# Side-chain swaps in a minibinder for an acetyltransferase

The starting design is a 92-residue helical minibinder that rests its third helix against strands of the target, ribosomal protein S18-alanine N-acetyltransferase from Eubacteriales. All structures and binding effects here are computed estimates that experiments would have to confirm.

Target: MPEKKVAGNVQIVLMQERHLDALAELERLCFSQPWSREGLAAEQQDSTACFLVAEWEDTVVGYAGMHCVLDEAYVANVAVHPAFRQRGIGILLMQDLERCAKESGAAFLSLEVRASNQAAQALYQSCGFQELGVRKGLYDSPKEDGFILTKTFS

Starting binder: MEEIIKLAKEAEKMDAKDDEEFEKFHEKVREFIRLVKKEDFKNNEEIKEALESILKILVRYMARYSNNPKKMEKLRVSIREALKELEEVEKN

Modelled complex:
């Protein structure tokens, strides 16, 4: 089993075909409504997308993705393998995703997150995202409000 | 021209939260793009601004519907088409 002292050997790379099976499995571990392999593959082909994968010794341990059009960027998803959490992997993914957004010309990077997902909110706040609003009843299964968190680039 | 701008403004005001509202939103976007394609709007600032506004709304919806492959494909197609039309408006 992986241990919590792994952070120094994680590499962040662009999502590739070779990652898709592992990412589909990661989605099933992390989310009640996981993305399909086909959905992840479609992001690989999308010129507006930047999807990054965290690898530890050839093992997929997380990913993050966003879309940028004109000067606006939005996070599509962020996941860290449950066995590798609390080792800074989420922060590494978000830092590189922000770099992608800035290089794409975005004025900000924004996301929506379940009001109950305190771990994800803490991650985004540690990366400098700020709450700008609440969307009532945004999520289903269960029905739940969503928070809008945004990081403006200056 | 007034009809085209009206469609864009109507789409801007929508907040599609379910499948039915998404289809209504997307139908307006498709009609807007169709009308923009029918004529040459080179250097038209109102059409340029409308295209940019529609593009920004579309990418926001990609974040909201990222877990929905059918909606994502519709959004990708519309973004690609709107970007092409924006490029044509800005040519020269």
């Amino acid at each position: 089993m992986p241990e919590k002292k792994v952070a120094g050997n994680v590499q962040i790379v662009l999502m590739q075909e070779r990652h898709l099976d592992a990412l589909a499995e990661l989605e099933r571990l992390c989310f009640s409504q996981p993305w399909s392999r086909e959905g992840l593959a479609a992001e690989q082909q999308d010129s507006t997308a930047c999807f990054l994968v965290a690898e530890w010794e050839d093992t997929v341990v997380g990913y993050a993705g966003m879309h940028c059009v004109l000067d606006e960027a939005y996070v599509a998803n962020v996941a860290v393998h449950p066995a590798f959490r609390q080792r800074g992997i989420g922060i590494l993914l978000m830092q590189d995703l922000e770099r992608c957004a800035k290089e794409s010309g975005a004025a900000f990077l924004s996301l929506e997150v379940r009001a109950s997902n305190q771990a994800a909110q803490a991650l985004y706040q540690s990366c400098g995202f700020q709450e700008l609003g609440v969307r009532k009843g945004l999520y289903d299964s269960p029905k739940e409000d969503g928070f809008i968190l945004t990081k403006t680039f200056s | 021209m007034e009809e085209i701008i009206k469609l864009a403004k109507e789409a801007e005001k929508m907040d599609a939260k379910d499948d039915e509202e998404f289809e209504k939103f997307h139908e307006k976007v498709r009609e807007f793009i169709r009308l923009v394609k029918k004529e040459d709007f080179k250097n038209n600032e109102e059409i340029k601004e409308a295209l940019e506004s529609i593009l920004k709304i579309l990418v926001r919806y990609m974040a909201r519907y990222s877990n929905n492959p059918k909606k994502m494909e519709k959004l990708r197609v519309s973004i690609r088409e709107a970007l092409k039309e924006l490029e044509e408006v800005e040519k020269n």

Binder Val59, Met62 and Ala63 cover a patch formed by target His67, Val69 and Tyr74. Around it, binder Asp15, Lys56 and Arg76 make salt bridges, and the loop after helix 3 reaches target Trp35.

Each trial builds on the best design so far and is compared with it, and swaps carry forward only after a predicted gain. Residues belong to the binder unless marked as the target's.

## 1. K56R/R60K

What happens when two positive residues on helix 3 trade identities? Lys56 forms a salt bridge with target Asp71, and Arg60 lies against target Tyr74.

Result: Predicted binding is about the same, so the starting design stays. Arg56 adds a bridge to target Glu72, and Lys60 keeps the tyrosine contact. Both swaps preserve charge and a long side chain, which may explain the tolerance.

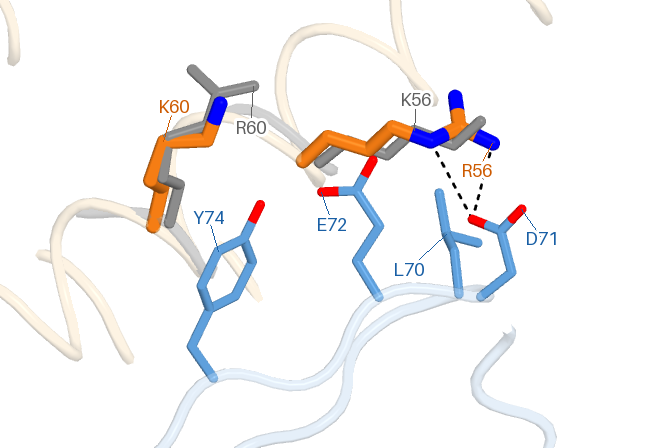
K56R/R60K beside target Leu70, Asp71, Glu72 and Tyr74, with old side chains gray, new ones orange and target residues blue. The close-ups each come from a single predicted structure, whose polar contacts are dashed; the text goes by what most predictions agree on, which may be fewer bonds.

## 2. K17I/S66G

How do the loops respond to less polar residues? Lys17 grazes target Arg135 and Lys136, while Ser66 touches target Trp35 and hydrogen-bonds to the backbone of target Ala76.

Result: The pair brings a predicted gain and becomes the best design so far. Ile17 settles against target Leu138, while Gly66 gives up the hydrogen bond. Replacing a positive charge near other positive charges with a hydrophobic contact plausibly helps, though glycine's flexibility could also contribute.

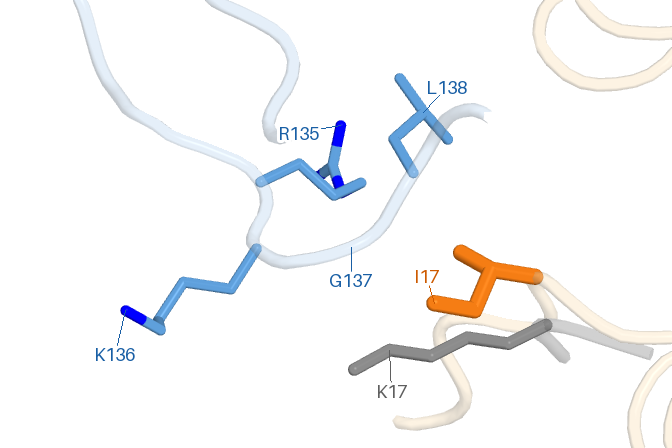
K17I beside target Arg135, Lys136, Gly137 and Leu138.

## 3. E52L/K56E

What follows from a hydrophobic residue at 52 and a reversed charge at 56? Glu52 and Lys56 both touch target Leu70, and Lys56 bridges to target Asp71.

Result: A large loss is predicted. Leu52 hardly reaches the leucine, and Glu56 loses the bridge and sits near negative target Glu72. Repulsion is a likely cause, although the Asp15 and Ile17 contacts disappear too.

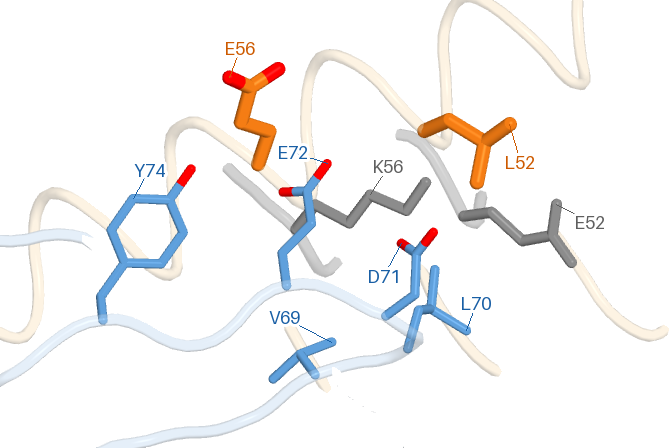
E52L/K56E beside target Leu70, Asp71 and Glu72.

## 4. K56R/I79F

How do larger side chains fare on helices 3 and 4? Lys56 pairs with target Asp71, and Ile79 only brushes target Thr48.

Result: This is a predicted gain, and both swaps join the best design so far. Arg56 bridges to target Asp71 and Glu72, while Phe79 reaches across target Thr48 and Val69. K56R brought no gain in trial 1, hinting that the ring's extra packing matters, but neither swap is tested alone.

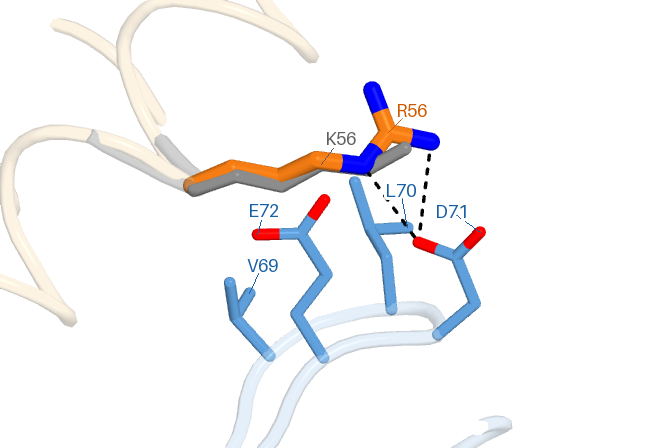
K56R beside target Val69, Leu70, Asp71 and Glu72.

## 5. F41L/G66S

What does restoring serine at 66 do alongside a smaller residue at 41? Gly66 skims target Trp35, and loop residue Phe41 has no lasting contact with the target.

Result: The predicted loss is large. Ser66 makes hydrogen bonds with target Trp35 and Ala76, but the binder moves, and Val59 and Ala63 lose some contacts. Serine may favor a poorer placement, or Phe41 may support the binder's fold.

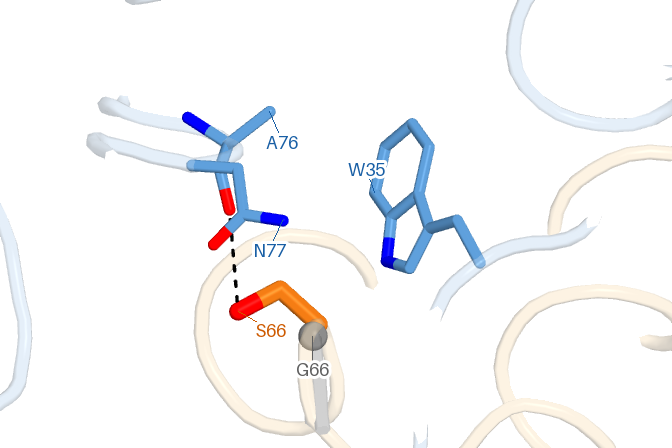
G66S beside target Trp35, Ala76 and Asn77.

## 6. M62T/A63E

How does helix 3 take polar residues at the central patch? Met62 rests on target His67, and Ala63 on target Tyr74 and Ala76.

Result: The pair gives a large predicted loss, with no reliable placement of the binder. Threonine shortens the reach at 62, and glutamate probably forces a charge into a snug, uncharged site.

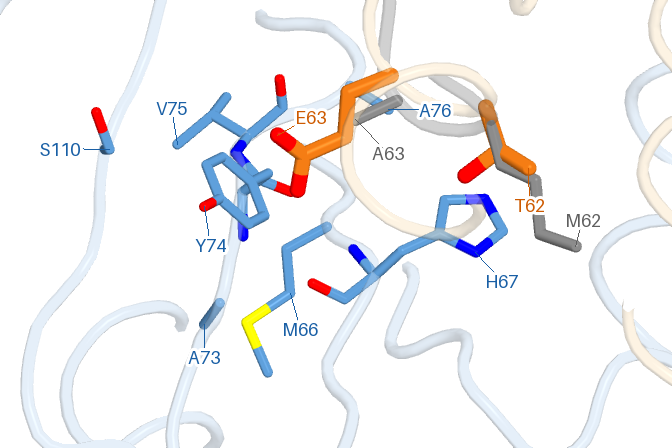
M62T/A63E near target His67, Tyr74, Val75 and Ala76.

## 7. H26D/N67K

What comes of adding charges to helix 2 and the loop after helix 3? His26 makes no regular target contact. Asn67 touches target Trp35 and hydrogen-bonds to the backbone of target Gln33.

Result: Here the predicted loss is large. Lys67 leaves both partners for target Phe31, while Asp26 stays off the target. The loop may be poorly seated, whether through the lysine or an indirect effect of Asp26.

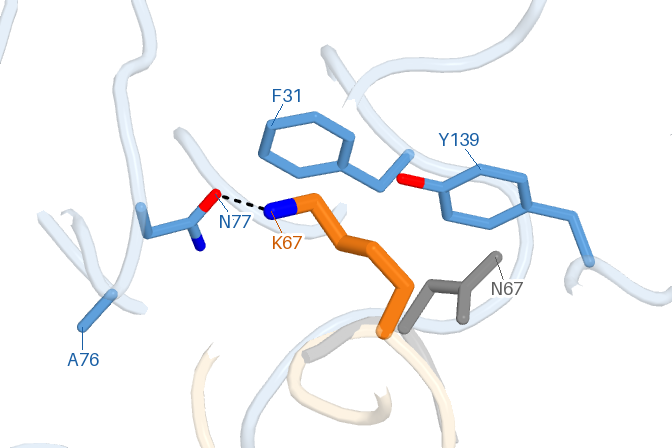
N67K near target Phe31, Ala76, Asn77 and Tyr139.

## 8. R56L/F79Y

What if 56 loses its charge while 79 gains a hydroxyl? Arg56 bridges to target Asp71 and Glu72, and Phe79 covers target Thr48 and Val69.

Result: The binder repositions, with a large predicted loss. Leu56 touches target Val69 and Glu72 but cannot form salt bridges. Tyr79 leaves the valine and hydrogen-bonds to target Asp46 and Thr48. These bonds apparently do not repay the lost charge pairing and packing.

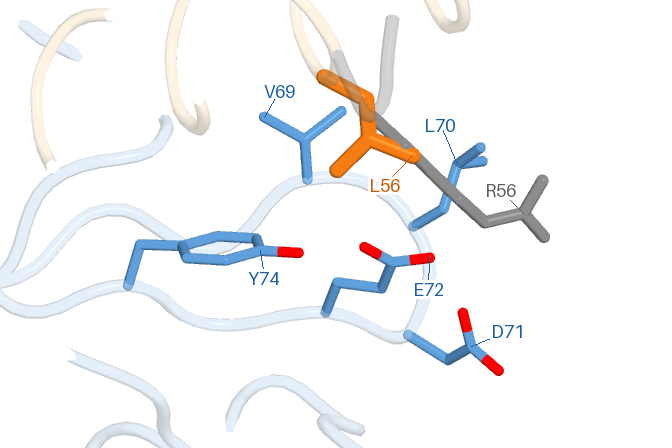
R56L beside target Val69, Leu70, Asp71 and Glu72.

## 9. E52K/N67K

What do lysines do at opposite ends of the interface? Glu52 leans on target Leu70, and Asn67 meets target Gln33 and Trp35.

Result: Predicted binding holds level. Both lysines keep the old contacts, and Lys67 adds a salt bridge to target Glu27, perhaps too exposed to water to add much. Its tolerance here casts suspicion on H26D in trial 7.

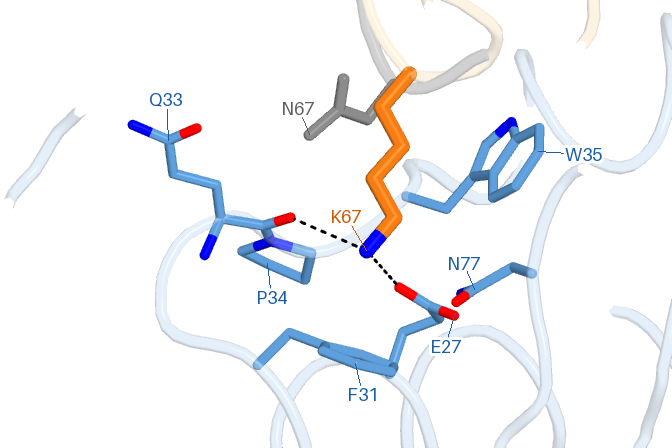
N67K beside target Glu27, Gln33 and Trp35.

## 10. K24A/K48L

What is the effect of removing two charges outside the interface? Neither Lys24 on helix 2 nor Lys48 on helix 3 consistently touches the target.

Result: A large predicted loss follows, and the binder's position becomes uncertain. The contacts do not explain this, though an effect on the binder's own fold is possible.

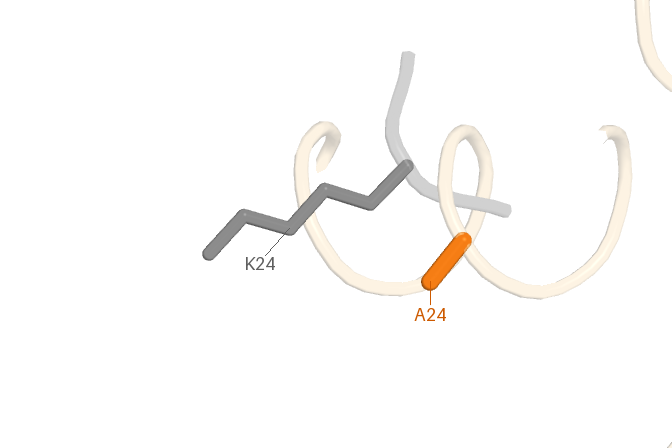
K24A, with no target residue close enough to be drawn.

## 11. N67K/S78R

How does Lys67 fare with an arginine on helix 4? Asn67 contacts target Gln33 and Trp35, while Ser78 has no regular target partner.

Result: No clear change is predicted. Lys67 again keeps those contacts and reaches target Glu27, while Arg78 finds no partner. Position 67 seems to accept either asparagine or lysine.

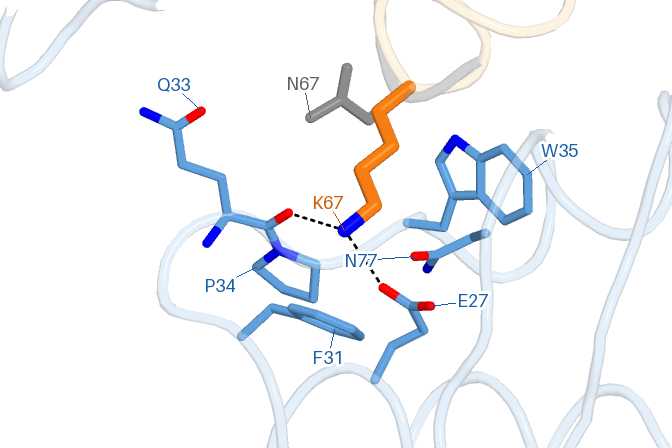
N67K beside target Glu27, Gln33, Pro34 and Trp35.

## 12. A63N/R76K

What happens with an amide at 63 and a different positive group at 76? Ala63 sits against target Tyr74 and Ala76. On helix 4, Arg76 bridges to target Glu43 and Asp46.

Result: The outcome is a large predicted loss, without a dependable model of the complex. Asparagine may crowd the alanine's site, and lysine may span two acids less well than arginine.

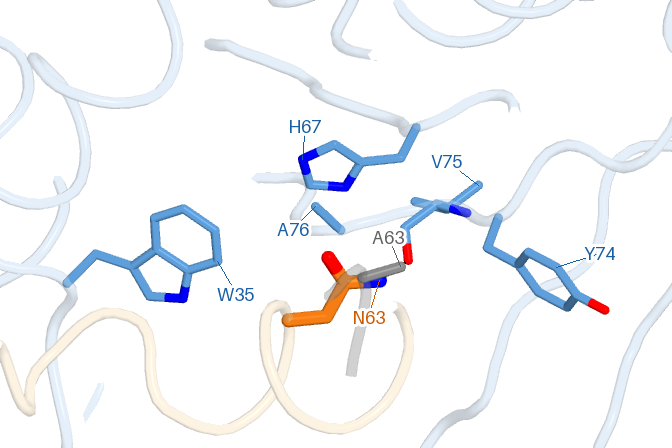
A63N near target Trp35, His67, Tyr74, Val75 and Ala76.

## 13. K38A/V59G

What does trimming two side chains do? Lys38 on helix 2 stays clear of the target, whereas Val59 contacts target Thr48, His67, Cys68 and Val69.

Result: The prediction hardly moves. Gly59 keeps only faint contact with target His67 and Val69, so the contacts do not explain the tolerance. Neighboring residues may be enough to hold the helix.

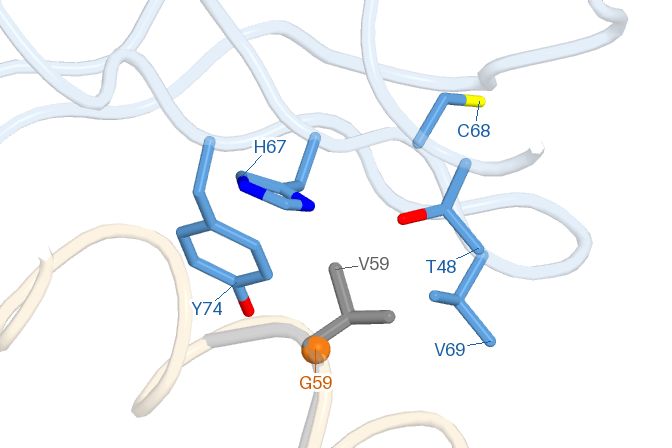
V59G beside target Thr48, His67, Cys68 and Val69.

## 14. I17R/R60A

What if an arginine appears at 17 and disappears from 60? Ile17 touches target Leu138, and Arg60 lies along target Tyr74, near positive target Arg135.

Result: Predicted binding suffers a large loss, and no trustworthy placement emerges. Arg17 probably returns positive charge to an unwelcoming loop, while Ala60 is likely too short to cover the tyrosine.

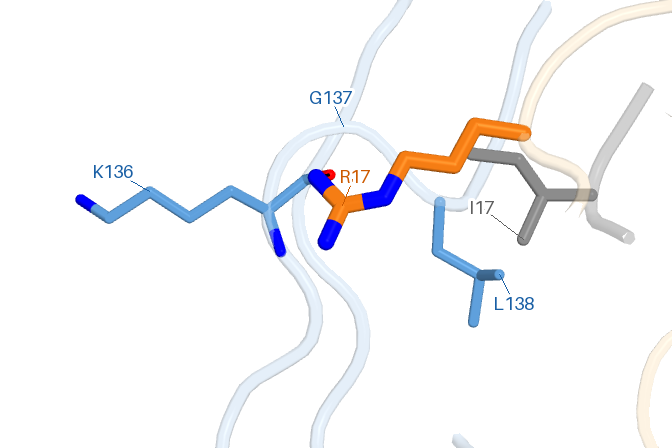
I17R near target Lys136, Gly137 and Leu138.

## 15. A11L/E52K

How do added bulk on helix 1 and a charge reversal on helix 3 combine? Ala11 has no lasting target contact, and Glu52 touches target Leu70.

Result: There is no appreciable predicted change. Leu11 remains off the target, and Lys52 keeps the leucine contact. As in trial 9, a long side chain of either charge seems to serve at 52.

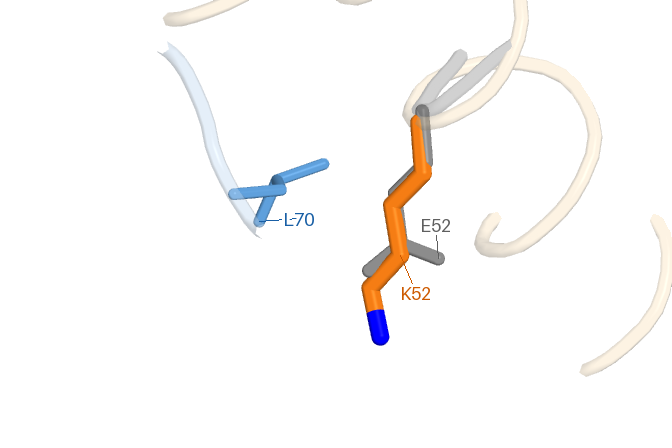
E52K beside target Leu70.

## 16. A63M/N67T

What do a longer residue at 63 and a branched one at 67 bring? Ala63 meets target Tyr74 and Ala76, and Asn67 hydrogen-bonds to target Gln33.

Result: They bring a large predicted loss. Met63 adds contact with target Val75, but Met62 loses target His67. Thr67 lies against target Gln33, Pro34 and Trp35 without the hydrogen bond. Since three larger residues at 63 have all accompanied losses, crowding is a plausible cause.

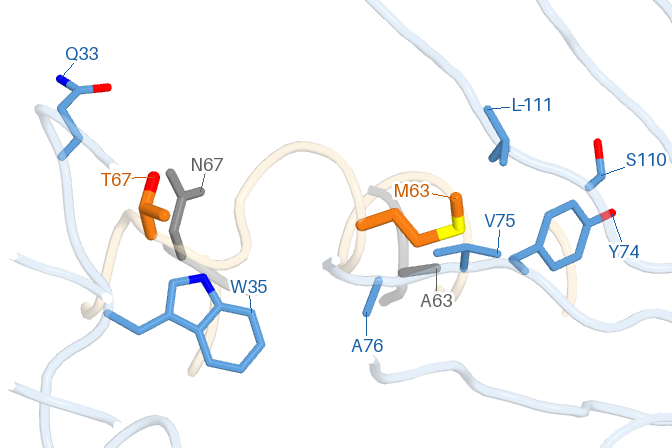
A63M/N67T beside target Gln33, Trp35, Tyr74, Val75 and Ala76.

## 17. D40E/V89A

What follows from lengthening loop residue Asp40 and shortening Val89 on helix 4? Neither makes regular contact with the target.

Result: Predicted binding is essentially unchanged. The new residues also stay off the target, and these conservative swaps probably disturb little.

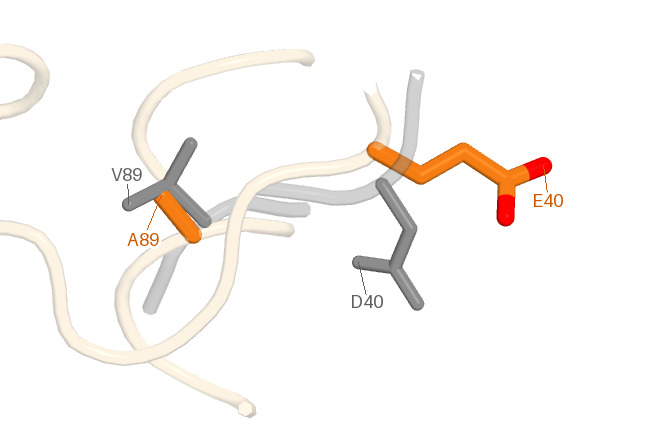
D40E/V89A, with no target residue close enough to be drawn.

## What the target wants from a binder

The best design overall comes from trial 4 and carries K17I/K56R/S66G/I79F. It shows a large predicted gain over the start, with a confidently modelled interface.

Final binder: MEEIIKLAKEAEKMDAIDDEEFEKFHEKVREFIRLVKKEDFKNNEEIKEALESILRILVRYMARYGNNPKKMEKLRVSFREALKELEEVEKN

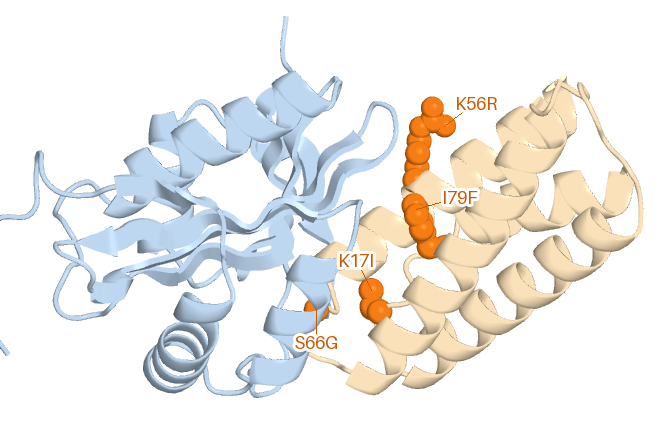
The final complex, with the target pale blue, the binder pale orange and side chains that differ from the start as orange spheres.

Because the swaps come in pairs, preferences at single positions are inferences. The predictions favor hydrophobic side chains at 17, against target Leu138, and at 79, where phenylalanine covers target Thr48 and Val69. They favor positive charge facing the target's acids, with Arg56 at target Asp71 and Glu72 and Arg76 at target Glu43 and Asp46.

At the center, they favor a small Ala63, flanked by Met62 on target His67 and a long side chain at 60 on target Tyr74. The following loop fares best with Gly66 and a residue at 67 that keeps the hydrogen bond to target Gln33. Position 52 accepts either charge, and 59 tolerates glycine.

The predictions argue against bulk at 63, loss of positive charge at 56 and positive charge at 17. Swaps outside the interface also call for care, and extra hydrogen bonds do not by themselves bring a predicted gain.